Mutating a minibinder against a SIMPL domain-containing protein

The starting design is a helical minibinder of 91 residues, modelled against a SIMPL domain-containing protein from Bacillaceae. All structures and outcomes here come from computation rather than experiment.

Target sequence: MRYDESSSPTMIVEGKATVTTAPDQAVITIGIVSEAKQVIDAQQQNSSVSNQIIQALNKSGIPSNDIKTKQYSIRPVYQYTEGKSILTGYEVRHLLEVQVNQLQQIGTILTITTENGANIIEDITFKTSTPHAAYRKALQLATLDAVGKAKELAKTLHVQLNQTPMKLVERSAHIQSRPMEKMVLSASTESVPIEPGELTFSAAVEATFTYTTF

Starting design: NRKEKRRKLFKKMRKIILAFIFMLQNEKRKNPGLSPAELRKKMQEEIKDFAKMLKKFAKMQIKRLDLEEERDELLEELAEMFEDYLEEFFR

Predicted complex (target, then binder):
Amino acid sequence: MRYDESSSPTMIVEGKATVTTAPDQAVITIGIVSEAKQVIDAQQQNSSVSNQIIQALNKSGIPSNDIKTKQYSIRPVYQYTEGKSILTGYEVRHLLEVQVNQLQQIGTILTITTENGANIIEDITFKTSTPHAAYRKALQLATLDAVGKAKELAKTLHVQLNQTPMKLVERSAHIQSRPMEKMVLSASTESVPIEPGELTFSAAVEATFTYTTF
Amino acid sequence: NRKEKRRKLFKKMRKIILAFIFMLQNEKRKNPGLSPAELRKKMQEEIKDFAKMLKKFAKMQIKRLDLEEERDELLEELAEMFEDYLEEFFR
């Protein structure tokens, strides 16, 4: 068997790393459901309450850029009696997405919105203000992992590694918003998990190294 | 059906409670020198205000889900659930 003498010997390794970070932001989805016999009345009630909520949030320091409409819908409402559906009115559903830049504000924001007429809290999700920094850290560690693997292989084979890769490829960015980690309350009769979580950021690289034999 | 409406209520209220617990966890991280008791004292007004909001919001959901016959029972169960989460967090 002959080795290809026209090129330097190489090894190809994959480096991977995962970084976890504590969230420092949240997105609260809250809403207003208004119901009236006439569409225009339901819409007017909804608009009045929505404006009060936005104004209260602005007064508390949440800028308008951090509040946006996620959903606005109108649907008929029926009452089912003796096998018949009878139109009783209309429902207007208006969901607002509120960006929370300081997690200590979550309770205050929920209080303000509820006091001003919000009657839906749809979802609360957590995120980081520095997702790119978290990913870049994962990328750095993935690269170090690839270098470490190449060094171990070179040691095993008794060859001299060029530690600077001749080729480095970023494979994929994977940002996983991990669901809140489950924590079972040991004293809870319901055994309901507490799900506050960390965010995970994963990176993978493929590195090609040259080496010399002795 | 009433069991499904009750499940929906508790699932939603649990999510809101967990968001507050996570806020408390963030405050603990910012204040690593505080004991659980000291942190709870620091956050006592926030906890009190959140409990009031939680009760008000629960009343609204109970009415919307047509669960008024069980209102006092449900509010008591929700208050117990919140206290259980607080006790576990500050243990």
């Amino acid at each position: 068997m002959r080795y290809d003498e026209s090129s330097s010997p190489t090894m190809i390794v994959e480096g991977k790393a995962t970084v976890t970070t504590a969230p420092d932001q949240a997105v609260i989805t809250i809403g207003i459901v208004s119901e009236a016999k006439q569409v225009i009345d339901a819409q007017q009630q909804n608009s009045s309450v929505s404006n009060q909520i936005i104004q209260a949030l602005n007064k508390s320091g949440i800028p308008s850029n951090d509040i946006k409409t996620k959903q606005y819908s109108i649907r008929p409402v029926y009452q089912y009696t003796e096998g018949k559906s009878i139109l009783t009115g209309y429902e207007v559903r208006h969901l607002l997405e509120v960006q929370v830049n300081q997690l200590q504000q979550i309770g205050t924001i929920l209080t303000i919105t509820t006091e001003n007429g919000a009657n839906i809290i749809e979802d609360i999700t957590f995120k980081t203000s520095t997702p790119h920094a978290a990913y870049r850290k994962a990328l750095q560690l993935a690269t170090l992992d690839a270098v470490g693997k190449a060094k171990e292989l070179a040691k095993t084979l008794h060859v001299q590694l060029n530690q600077t890769p001749m080729k480095l490829v970023e494979r994929s960015a994977h940002i996983q918003s991990r669901p809140m980690e489950k924590m079972v309350l040991s004293a809870s009769t319901e055994s309901v998990p507490i799900e506050p979580g960390e965010l995970t950021f994963s990176a993978a690289v493929e590195a090609t190294f040259t080496y010399t034999t002795f | 059906n009433r069991k499904e409406k009750r499940r929906k209520l508790f699932k939603k209220m649990r999510k809101i409670i967990l968001a507050f617990i996570f806020m408390l966890q963030n405050e603990k991280r910012k204040n690593p020198g505080l004991s659980p008791a000291e942190l709870r004292k620091k956050m006592q007004e926030e906890i009190k205000d959140f409990a009031k909001m939680l009760k008000k919001f629960a009343k609204m959901q109970i009415k919307r889900l047509d669960l008024e016959e069980e209102r006092d029972e449900l509010l008591e169960e929700l208050a117990e659930m919140f206290e259980d989460y607080l006790e576990e967090f500050f243990r």

The binder's first helix lies across the target's strand residues Ile121 to Phe126 and reaches Leu103 and the loop at Pro196. Its second helix meets the target's helix around Leu110 and Thr114, and the strand at Asn119.

The first trial changes binder lysine 56 to valine. The lysine, on the second helix, rests against the target's Thr114. When it comes to this mutation, predicted binding gets worse. Valine only grazes Thr114, so it may be too short for the gap.

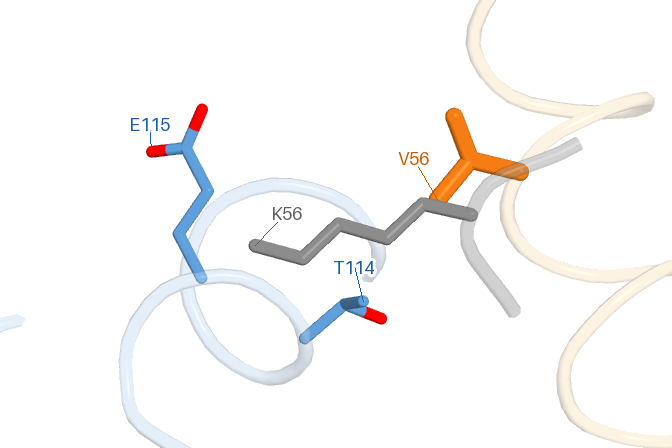
Lysine 56 to valine beside target Thr114 and Glu115, with the old side chain gray, the new one orange and the target's residues blue. Throughout, dashed lines are the polar contacts of just the one model drawn; the text counts only contacts that most of the models share.

Next come lysine 12 to tyrosine and phenylalanine 22 to tyrosine. Lys12 skims the target's Ile121 and Glu122, while Phe22 sits among its Pro23, Leu103, Phe126, Pro196 and Gly197. The pair, applied to this binder, yields a looser predicted binder. The tyrosines hydrogen-bond to the target backbone at Ile121 and Gly197, but the pose shifts and binder Ile16 and Ala19 lose contacts with the strand. That lost packing may outweigh the new bonds, though neither mutation can be blamed alone.

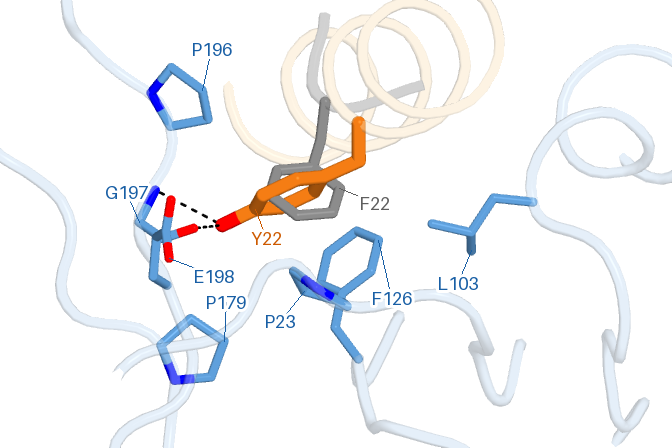
Phenylalanine 22 to tyrosine, with target Pro23, Leu103, Phe126, Pro196 and Gly197.

Arginine 64 to glutamine replaces a positive charge that lies near the target's Arg93, also positive. The predicted binding outlook is negative. Glutamine hydrogen-bonds to the backbone of target Asn119, but the binder moves and loses packing on the target's Ile121, Ile124 and Leu103, which may cost more than the bond gains.

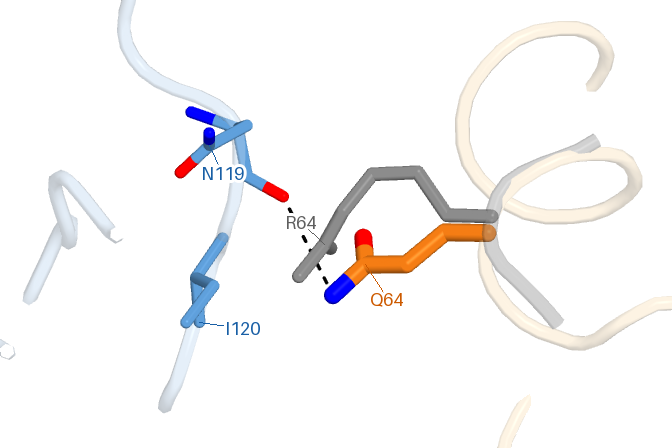
Arginine 64 to glutamine near target Asn119 and Ile120, with the old binder laid onto the new pose.

Isoleucine 16 to tryptophan comes with tyrosine 85 to lysine. Ile16 contacts the target's Ile121, and Tyr85, on the third helix, brushes its Val192 to Ile194. Together they probably impair binding in the model. Tryptophan reaches the target's Ile28, Ile106, Leu110, Ile121 and Ile124, while the lysine finds no lasting partner. The pose shifts, and binder Phe22 and Asn26 leave target Leu103. The large ring may displace the helix, but its effect is not isolated.

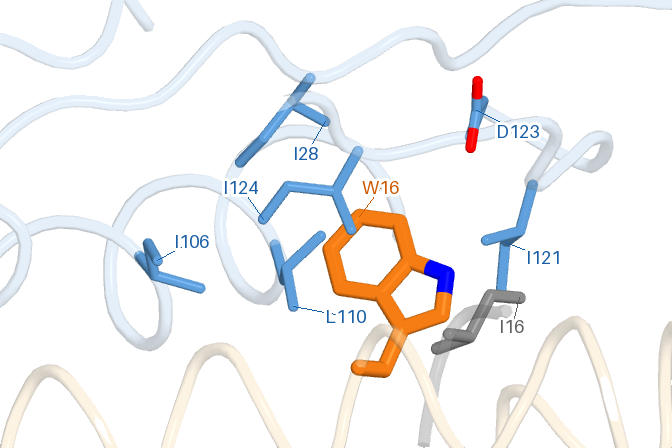
Isoleucine 16 to tryptophan among target Ile28, Ile106, Leu110, Ile121 and Ile124.

Lysine 56 to glutamate reverses the charge of the side chain resting on target Thr114. With this mutation, computed binding gets worse. Glutamate makes no stable contact, perhaps because it is shorter and the target's nearby Glu115 repels it.

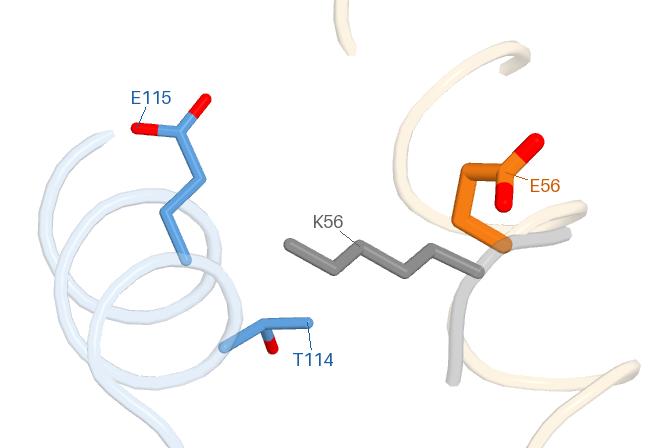
Lysine 56 to glutamate, with target Thr114 and Glu115.

Leucine 18 to phenylalanine enlarges a first-helix residue in light contact with the target's Met180, Pro193 and Pro196. It yields a binder predicted to be about equivalent to the best design so far, and is not kept. The ring lies against the target's Met180, Met183 and Leu185, so extra hydrophobic contact here seems to add little.

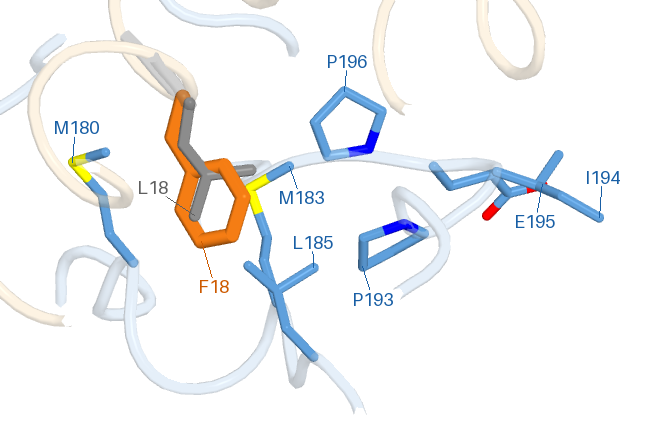
Leucine 18 to phenylalanine near target Met180, Met183 and Leu185.

Arginine 14 to phenylalanine is paired with arginine 64 to histidine. Arg14 has no regular target partner, and Arg64 is near the target's Arg93. The computed binding outlook is negative. Phenylalanine meets the target's Met183 and Ile194, and histidine just reaches its Ile120. Binder Phe22 and Asn26 again lose target Leu103, a possible cause that cannot be assigned to either mutation.

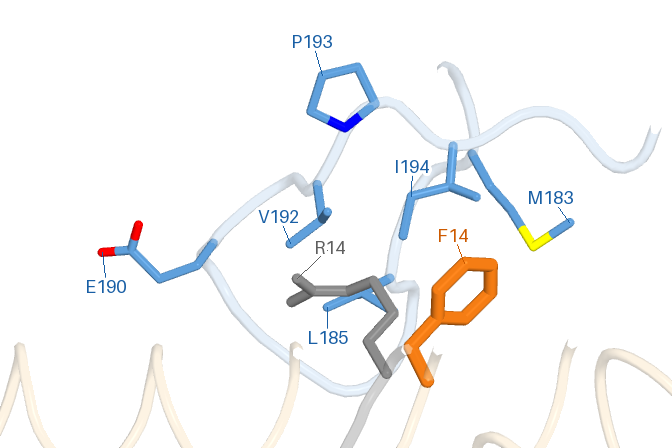
Arginine 14 to phenylalanine near target Met183 and Ile194.

Arginine 64 to methionine puts a long, uncharged side chain in place of the charge near target Arg93. It probably impairs modelled binding. Methionine leans on the target's Asn119 and the pose shifts. The contacts do not explain the decline, but no replacement tried here benefits the design, despite removing an apparent repulsion.

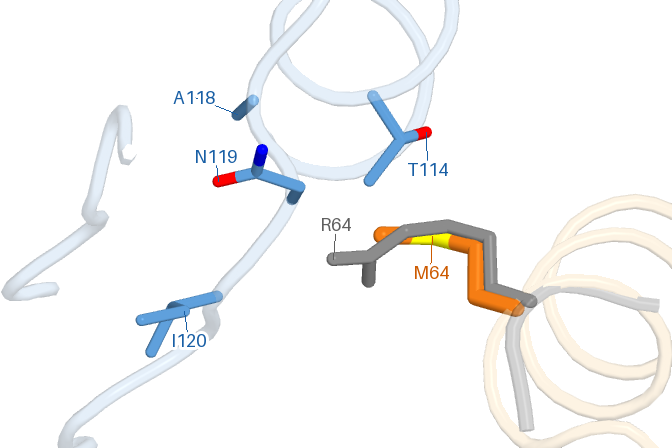
Arginine 64 to methionine near target Thr114 and Asn119, with the old binder laid onto the new pose.

Lysine 56 to arginine keeps the positive charge beside target Thr114 and lengthens the side chain. Here, predicted binding gets better. Arginine hydrogen-bonds to Thr114. Set against valine and glutamate, this suggests that the position needs reach and a hydrogen-bond donor, with positive charge perhaps suiting the target's Glu115. Arg56 is carried forward in the best design so far.

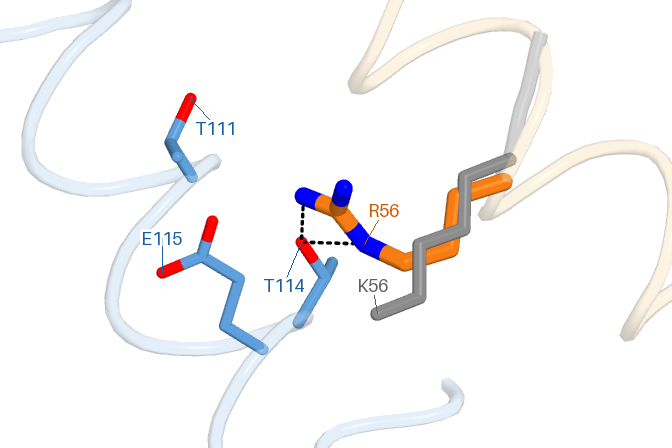
Lysine 56 to arginine, with target Thr111, Thr114 and Glu115.

Alanine 19 to arginine alters a first-helix residue that sits against the target's Ile124 and Phe126. Applied to this binder, it yields a far looser predicted binder, and no reliable bound arrangement emerges. A long, charged side chain probably cannot fit where a methyl group meets a hydrophobic surface.

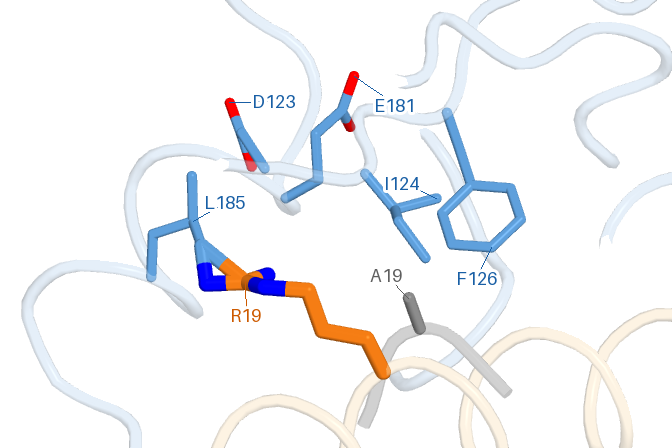
Alanine 19 to arginine, with target Asp123, Ile124 and Phe126.

Lysine 15 to methionine replaces a residue that lies against the target's Asp123 and forms a salt bridge with it. The predicted binding outlook is positive. Methionine stays against Asp123 and adds target Met180. Elsewhere, binder Tyr85 and Glu88 settle on the target's Val192, and binder Arg64 is no longer close to target Arg93. An exposed salt bridge often contributes little, so the added packing may be worth more. Met15 joins the best design so far.

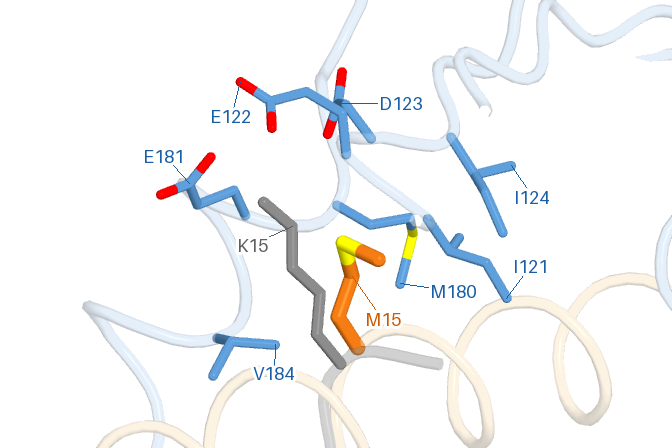
Lysine 15 to methionine near target Asp123 and Met180.

Lysine 3 to glutamate accompanies methionine 53 to phenylalanine. Lys3 makes no consistent target contact, and Met53 lies on the target's Leu110 and Thr111. The pair probably makes little difference to computed binding, and is not kept. Glu3 also finds no partner. Phe53 spans the target's Leu110, Thr114 and Ile121, while binder Phe57 trades the target's Asn119 and Ile120 for Thr114, so gains and losses may cancel.

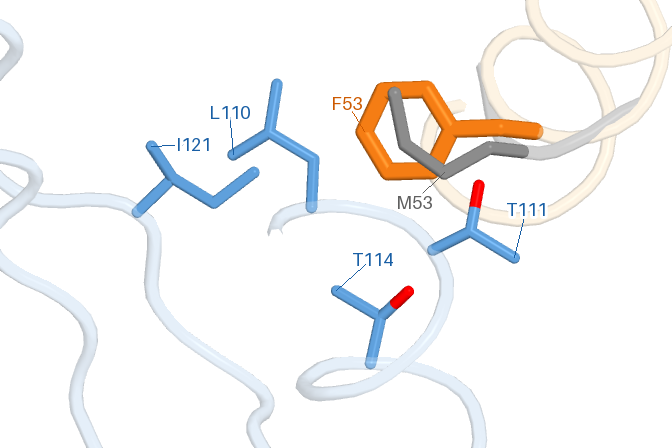
Methionine 53 to phenylalanine, with target Leu110, Thr111, Thr114 and Ile121.

Phenylalanine 57 to aspartate changes the second-helix ring covering the target's Asn119, Ile120 and Ile121. With this mutation, predicted binding gets far worse, and the binder cannot be placed with confidence. The likely reason is that aspartate removes a broad hydrophobic contact and brings a charge against the isoleucines.

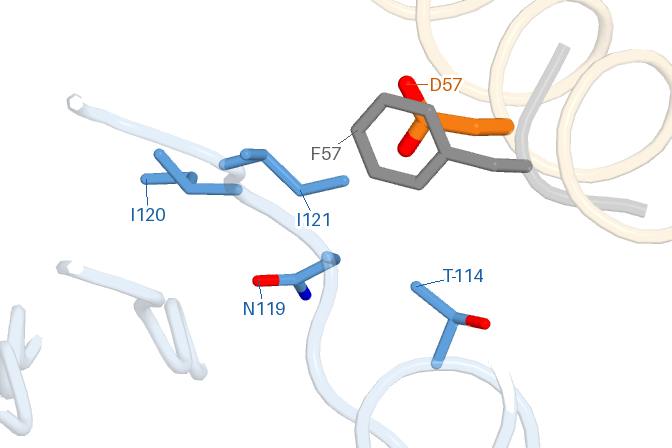
Phenylalanine 57 to aspartate, with target Asn119, Ile120 and Ile121.

Phenylalanine 22 to valine is tried with methionine 53 to phenylalanine. By now Phe22 touches the target's Phe126, Met180, Met183 and Gly197, and Met53 still lies on its Leu110 and Thr111. The pair yields a tighter predicted binder, and both mutations enter the best design so far. Val22 fits against the target's Phe126 and Pro196, and Phe53 repeats its earlier contacts. Binder Met23 gains target Leu103, and binder Arg29 hydrogen-bonds to the backbone of target Pro23. The smaller side chain may let the first helix settle closer. Phe53 brought no clear gain alongside Glu3, which points to valine or the combination, but valine is not tested alone.

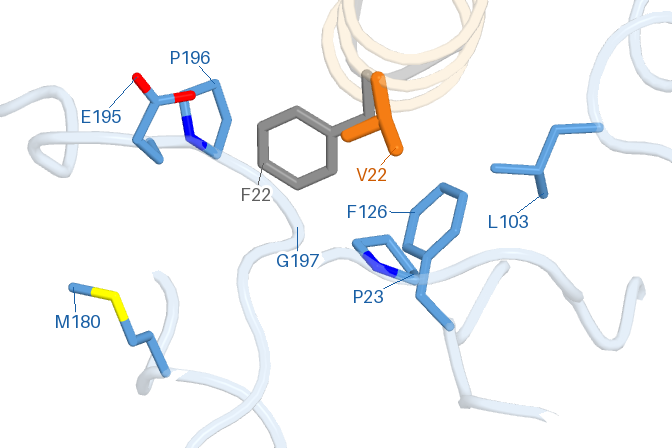
Phenylalanine 22 to valine near target Pro23, Leu103, Phe126 and Pro196.

Lysine 11 to leucine comes with lysine 30 to leucine. Lys11 has no settled target contact, and Lys30 hydrogen-bonds to the target's Gln104. The predicted binding outlook is about neutral, and neither is kept. Leu11 meets target Val184 and binder Lys12 gains a salt bridge with target Glu181, while Leu30 loses the hydrogen bond. These changes may offset one another.

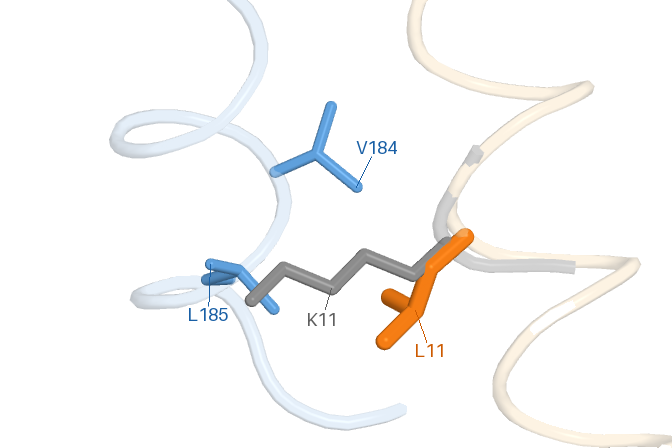
Lysine 11 to leucine, with target Val184 and Leu185.

The best design overall carries lysine 15 to methionine, phenylalanine 22 to valine, methionine 53 to phenylalanine and lysine 56 to arginine. It is predicted to bind far better than the starting design, with a confidently modelled interface.

Final design: NRKEKRRKLFKKMRMIILAFIVMLQNEKRKNPGLSPAELRKKMQEEIKDFAKFLKRFAKMQIKRLDLEEERDELLEELAEMFEDYLEEFFR

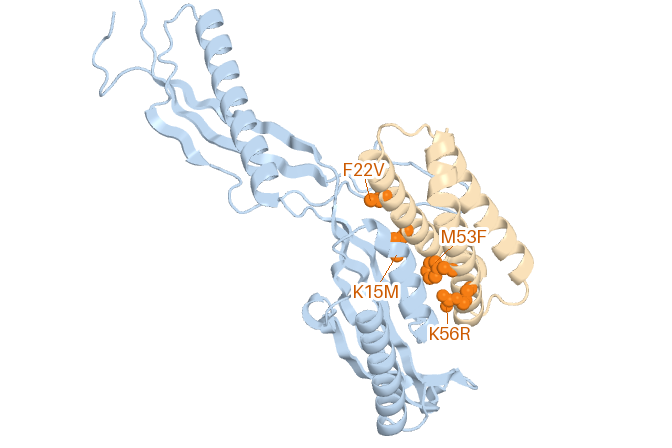
The whole final complex, with the target pale blue, the binder pale orange and the side chains that differ from the start as orange spheres.

Against this target, the predictions favor close hydrophobic packing on its Leu103, Leu110, Ile121, Ile124 and Phe126. On the binder's first helix, that means methionine at 15, the existing Ile16 and Met23, a small residue at 19 and a compact hydrophobic one at 22. On the second, it means an aromatic ring at 57, phenylalanine at 53 when paired with Val22, and a long, positive hydrogen-bond donor at 56 for target Thr114. Binder Arg29, Lys30 and Gln61 supply further hydrogen bonds.

The predictions disfavor arginine at binder position 19, aspartate at 57, short or acidic side chains at 56, and the replacements tried for Arg64. Designs that add hydrophobic contact around the target's Met180 to Leu185 through binder positions 11, 14 or 18 show no predicted gain, and new contacts that come with a shifted pose accompany weaker predicted binding.